The target is a DUF7831 domain-containing protein from Hyphomicrobiales, possibly a single domain of it: MPIRRETYITRQMLQNEPDTLFVFSDTLIGKGSDGHAQEMRGEPNAVGIPTKKLPTMDPSAFFVDGDEGFFLLAAEPPFRRLTTHLQAGGIVVWPAAGIGTGAADLQTRAPIIWARLERAREILFAWQ

The starting binder is an 81-residue minibinder: SKAEKAKELNKKAGEMSMSGDYDLEKIVELIKEQSEVNPENRKAYAIRYLVKLAKINPEKAKEEAEKLSDEVRKEYEELMK

Folding the sequences together gives this model.
Amino acid sequence: MPIRRETYITRQMLQNEPDTLFVFSDTLIGKGSDGHAQEMRGEPNAVGIPTKKLPTMDPSAFFVDGDEGFFLLAAEPPFRRLTTHLQAGGIVVWPAAGIGTGAADLQTRAPIIWARLERAREILFAWQ
Amino acid sequence: SKAEKAKELNKKAGEMSMSGDYDLEKIVELIKEQSEVNPENRKAYAIRYLVKLAKINPEKAKEEAEKLSDEVRKEYEELMK
């Protein structure tokens, strides 16, 4: 299947499948080791979708709906990369727990951003 | 007001996303402006501004980092290790 769901993604999986893109919840600054980021950041086939602004736990690190435009600006390139990869016949791995569902908790903290993210995911998944 | 300006900058960022205009210098300026008007999120946008600025002008990013509060500058420096 062109889109795979995996509960746990390890760095070894990325290294074993260099032509597959693996998606993780990232920050706007591309730093931090929370969740799958610890396993995935730095690998050429890791694709980060920004779901937090910073890797810390203070209020400024979390998206709120007032950030929507800056979220869209940062999220468009990774989604474009994923779409292009699927159009070329590639495989994308999407975490089974989802993106933006852990500490970021977009559904609660930024419901408009969550709706945008979920719509982008639905469009991506409809490619298959 | 600052709140109205923050909304305008957010709308401009969304428009830039829709247009596909990914001029790095324009993006950096937009983030800088947001860091100046959005007091609840000033730290996050200031740090993102510096991270992006460092990609195009490392010396300027160092100069701009010195203008931040000690707390924010130290957080930026720690994150960039």

The site has two parts. One is a helical stretch of the target, including G69, F70, L72 and L73, met mainly by the binder's first two helices. The other consists of loops bearing target L28, I29, K53, L54, P55 and D58, met by the third and fifth helices. All structures and effects described here are computed predictions, untested by experiment. Each variant is compared with the template, the best design so far, which is initially the starting binder.

The A13V/E40L variant's predicted affinity falls sharply, and it cannot be placed reliably on the target. In the template, A13 of the first helix rests against target G69, F70 and L73, whereas loop residue E40 only grazes target S60. A branched valine may crowd the space that suits a methyl group.

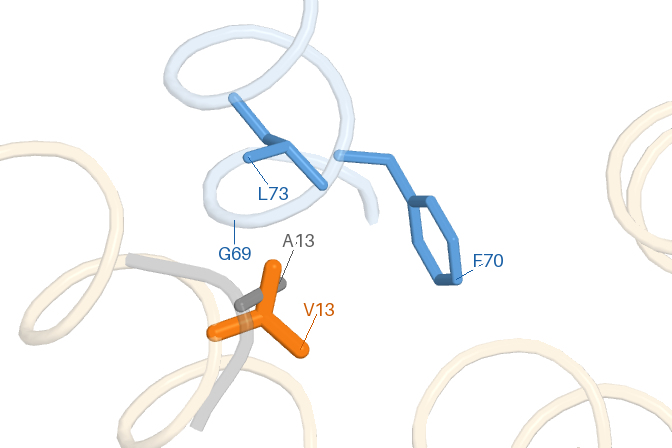
A13V beside target G69, F70 and L73, with the old side chain gray, the new one orange and target residues blue. Only one of the repeated predictions is pictured each time, with dashes for its possible hydrogen bonds; the text goes by what most predictions agree on, which may be fewer bonds.

For Y22L/E40G/A44Y, the model gives severely impaired binding and no dependable complex. Leucine cannot make the hydrogen bonds from loop residue Y22 to target E76 and the L73 backbone. Tyrosine also adds considerable bulk where A44, in the third helix, meets target K53 and L54. Either could be responsible.

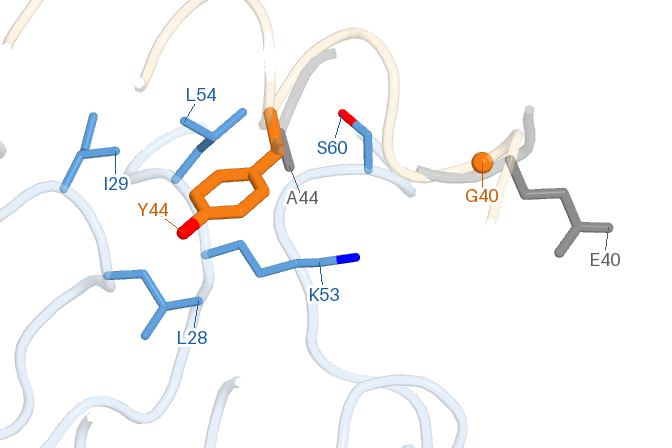
A44Y and E40G with target L28, I29, K53, L54 and S60.

Compared with the template, L9M/I47K/M80A shows a large predicted loss of affinity, and its placement is uncertain. Binder L9 touches target F70, and M80 brushes target K31. The likeliest culprit is I47K, which puts a charge where isoleucine lies against hydrophobic target I29 and L54.

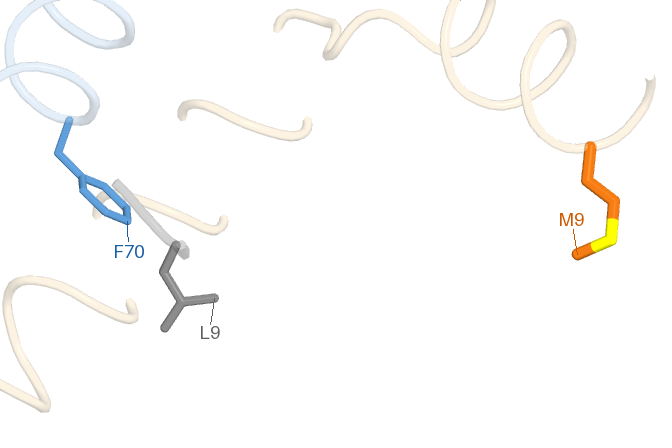
L9M near target F70, with the variant laid onto the template's pose.

As for R48Y/L79I, the binder is predicted to bind much better. In the third helix, Y48 gives up arginine's hydrogen bond to the target L28 backbone but covers both L28 and I29. In the fifth, I79 keeps target I29 and P55 and adds K31. Several contacts elsewhere lapse, so the gain may reflect better nonpolar cover around I29. Both changes enter the template.

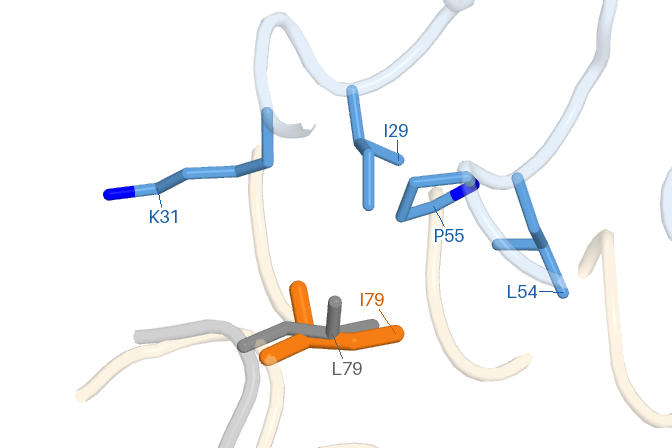
L79I with target I29, K31, L54 and P55.

Predicted affinity decreases greatly with A13S/Y48F/I79S. F48 retains the tyrosine's contacts, but the small, polar S79 scarcely reaches target I29 and K31 and leaves P55. S13 hydrogen-bonds to the backbone of target G69 and F70 while losing L73. These bonds apparently do not repay the lost nonpolar contact.

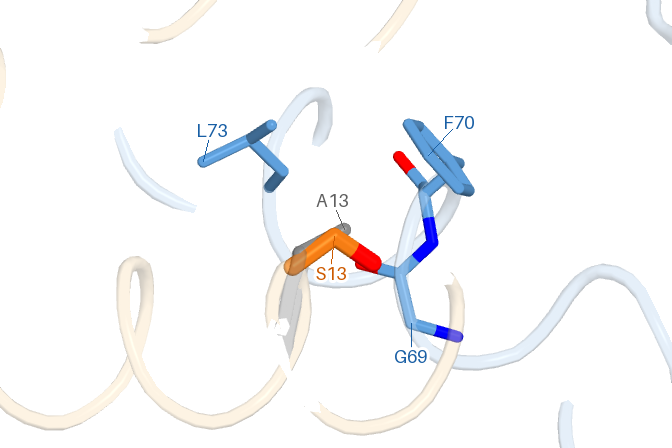
A13S with target G69, F70 and L73.

Modelled binding is strongly impaired by L30F/K43S. Position 30, in the second helix, still contacts target F70, but serine at 43 removes the salt bridge to target D58. Binder N10 and Y22 also lose contacts, suggesting that the larger ring may disturb the fit along the target helix.

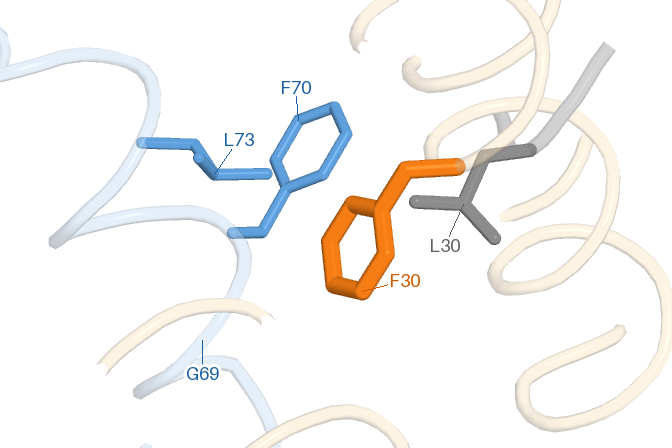
L30F with target G69, F70 and L73.

The binder carrying A13D/M16E/E75A shows a large drop in computed affinity. None of the new residues holds a steady contact, the binder shifts, and its N10 loses hydrogen bonds to the backbone of target E68 and G69. Removing E75 from near the like-charged target D58 should help, but a carboxylate in the close, nonpolar setting of position 13 probably costs more.

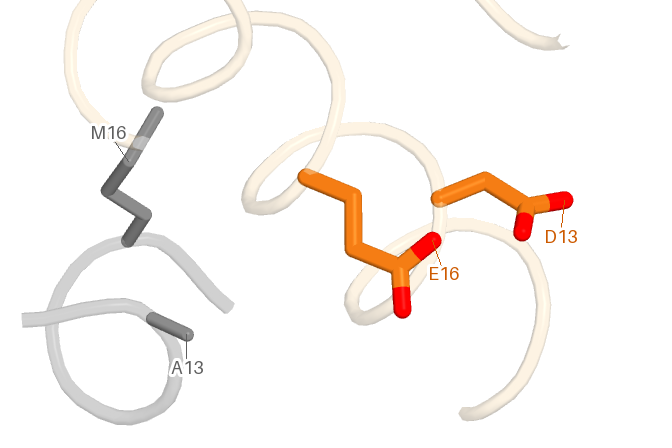
A13D and M16E, with the template laid onto the variant's pose and no target residue close enough to draw.

With A13P/A44G/I79R, the binder is expected to bind far worse. P13 keeps alanine's contacts, although proline tends to distort a helix. G44 largely withdraws from target K53, L54 and S60, and R79 brings a charge alongside target I29 and P55. Each is a plausible liability.

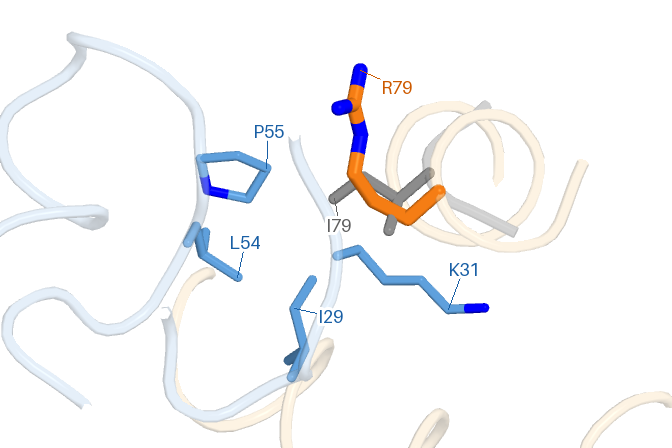
I79R with target I29, K31, L54 and P55.

The A13F/I79P variant's predicted affinity decreases steeply, and no trustworthy complex emerges. Phenylalanine probably overfills the space against target G69 and F70, while proline may disrupt the helix that presents position 79 to target I29 and P55.

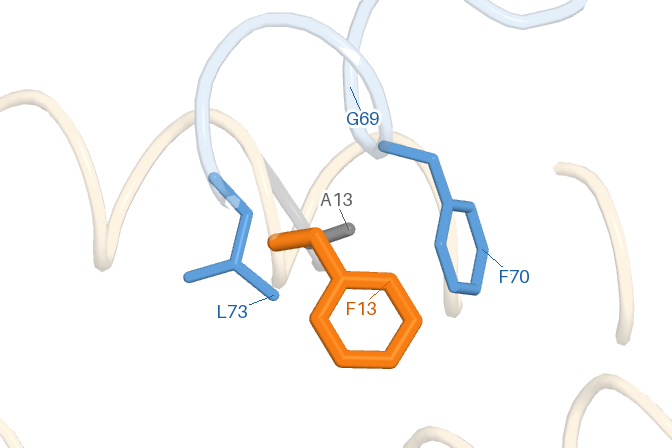
A13F with target G69, F70 and L73.

The prediction for N10Q/A13L/M16R is greatly weakened binding. The longer Q10 bonds to the backbone of target G66 in place of E68 and G69. L13 loses target L73 despite its size, and R16 loses methionine's slight contact with the same residue. The first helix thus seems to sit less well.

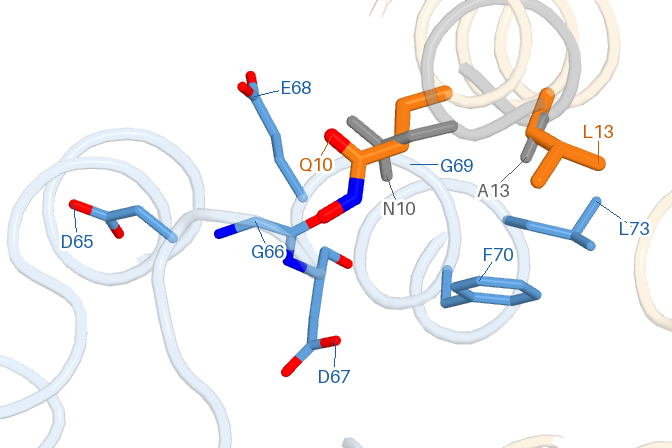
N10Q and A13L with target D65 through F70 and L73.

Relative to the template, L30A/K43P/Y45F shows a loss of predicted affinity. A30 still reaches target F70, and F45 stays against K53 and F70. However, F45 lacks the hydroxyl that bonded to target D67, and P43 cannot pair with target D58. Losing these polar links from the third helix could explain the decline.

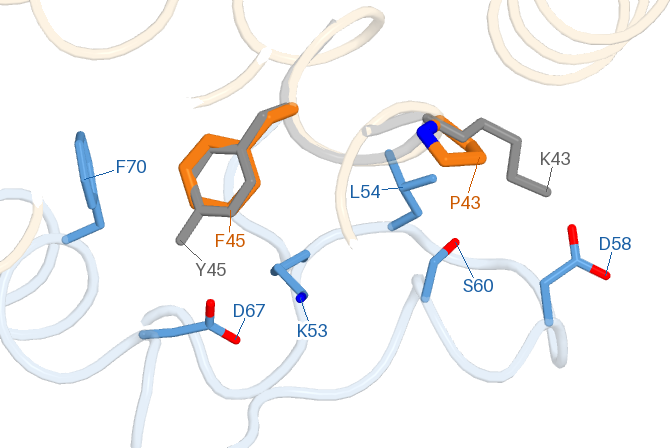
Y45F and K43P with target K53, L54, D58, S60, D67 and F70.

As for A13S/L30F, modelled binding is much worse, with no reliable placement. Both positions border target F70, one becoming polar and the other bulkier. Each change has already appeared in a much weaker variant, but neither has been examined alone.

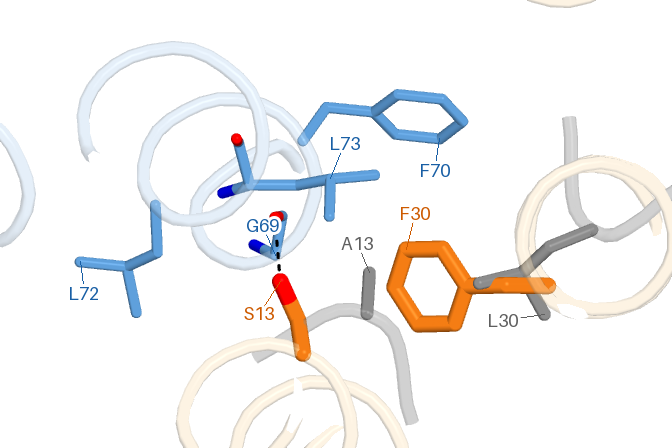
A13S and L30F with target G69, F70, L72 and L73.

The E40K/N41A/I79F variant's predicted affinity increases. F79 keeps target I29 and P55 and exchanges K31 for T56, while binder I47 regains target I29. In the binder loop, A41 forfeits a hydrogen bond to target K53, and K40 only skims S60. The ring may fit the target loops better, although the charge reversal could also contribute. All three changes are carried into the template.

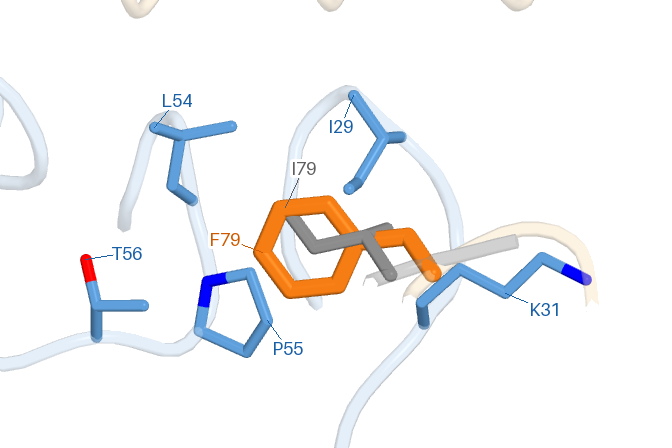
I79F with target I29, K31, L54, P55 and T56.

For Y48K/F79L, computed binding is heavily impaired and the binder's position is unresolved. Both aromatic rings flanking target I29 are removed. Leucine at 79 was compatible with a complex in the starting binder, so lysine beside hydrophobic target L28 and I29 is the stronger suspect.

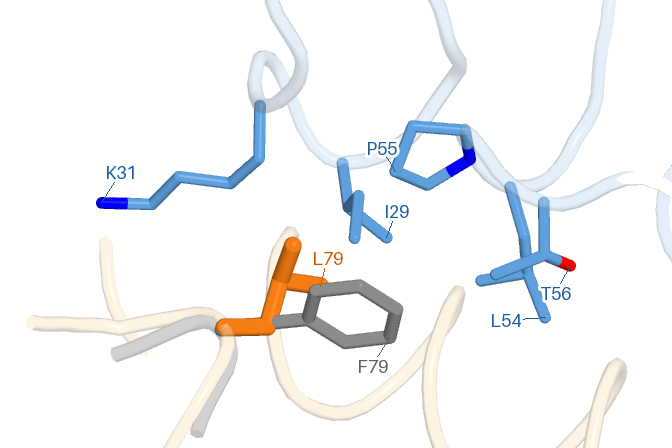
F79L with target I29, K31, L54, P55 and T56, the variant laid onto the template's pose.

The binder carrying S19R/Q34V shows essentially no change in predicted affinity. Position 19, in the first helix, has no lasting target contact with either residue. Valine at 34, in the second helix, touches target F70 as glutamine did, suggesting that the amide is dispensable. The template is retained.

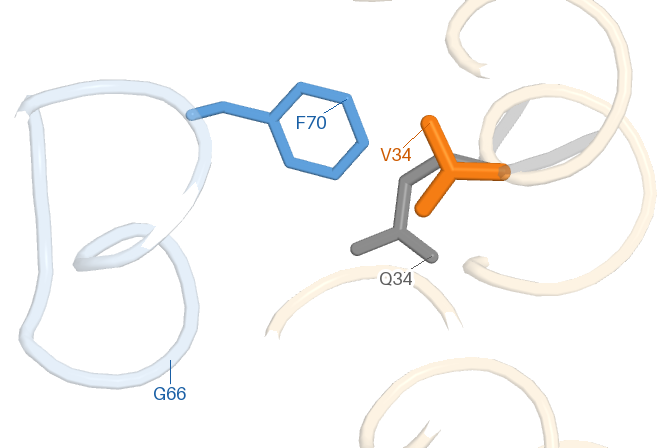
Q34V with target G66 and F70.

With A13L/K43R/A44L, the binder is predicted to bind far worse and finds no convincing position. Arginine could in principle preserve the salt bridge to target D58. The leucines are more suspect, since they enlarge two closely apposed alanines, one facing target G69 and F70, the other K53, L54 and S60.

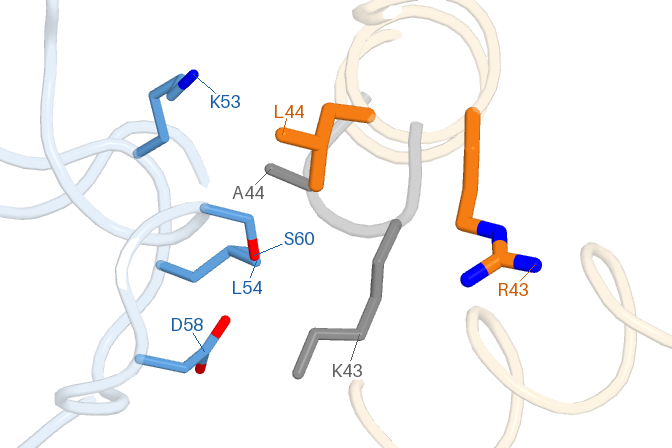
A44L and K43R with target K53, L54, D58 and S60.

Predicted affinity decreases for A41S/Y48R. S41 restores a hydrogen bond to target K53, but R48 touches only target L28, abandoning I29. This partial reversal supports the inference that tyrosine contributed to the earlier gain.

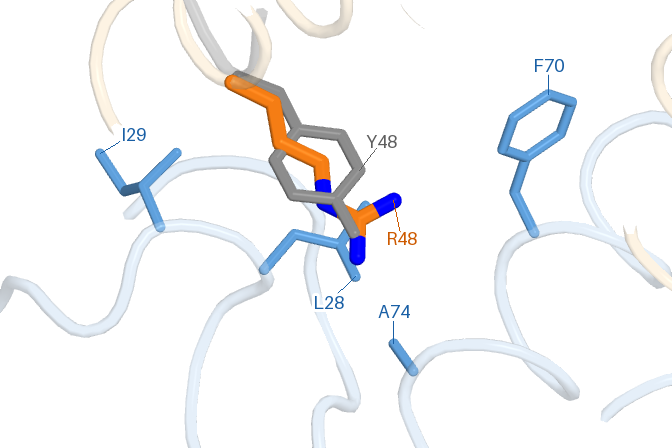
Y48R with target L28, I29, F70 and A74.

The model gives A13S/S17I greatly impaired binding. S13 again bonds to the backbone of target G69 and F70, with no evident benefit. I17, also in the first helix, still lies against target L72 and L73 but cannot make serine's hydrogen bond to the L72 backbone, which may leave that polar group unsatisfied.

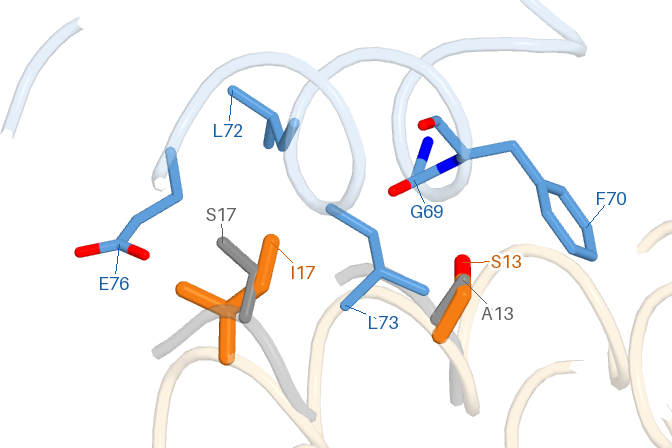
A13S and S17I with target G69, F70, L72, L73 and E76.

Against the template, M16H/K40L/Y48F shows a loss of computed affinity. H16 makes fuller contact with target L73, and L40 remains marginal at S60. F48 loses target I29, and binder S17 loses its backbone hydrogen bond. Since F48 did reach I29 in an earlier variant, these contacts do not single out the missing hydroxyl as the cause.

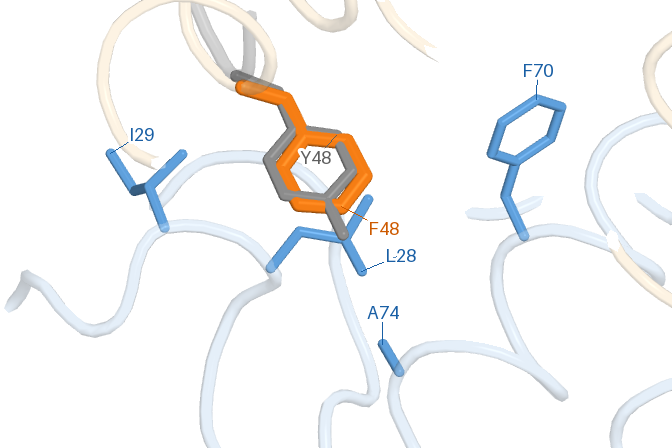
Y48F with target L28, I29, F70 and A74.

The best design overall is the last template, E40K/N41A/R48Y/L79F relative to the start. It has a confidently modelled interface and is predicted to bind far better than the starting binder: SKAEKAKELNKKAGEMSMSGDYDLEKIVELIKEQSEVNPKARKAYAIYYLVKLAKINPEKAKEEAEKLSDEVRKEYEEFMK

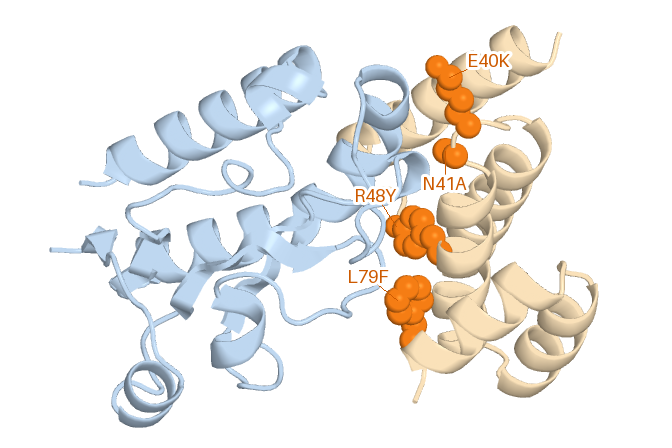
The final complex, with the target pale blue, the binder pale orange and side chains differing from the start as orange spheres.

The predictions favor a binder that surrounds target I29 and its neighbouring loop residues with large, mostly nonpolar side chains: I47, Y48, V51 and F79. They disfavor charged residues at 47, 48 and 79, and serine or proline at 79. Along the target helix, they favor I27 against target L73, and L30 and I31 against target F70, while position 34 accepts glutamine or valine. Alanine is preferred at 13 and 44, where every variant with a replacement, whether larger, polar or helix-disrupting, is predicted to bind far worse.

Around these nonpolar contacts, the predictions favor keeping the hydrogen bonds from binder N10 and S17 to the target backbone, from Y22 to target E76 and from Y45 to target D67, together with the salt bridge from K43 to target D58. A hydrogen bond from position 41 appears unnecessary. Because every variant combines changes, these preferences are inferred from recurring patterns, and no single residue's contribution is established.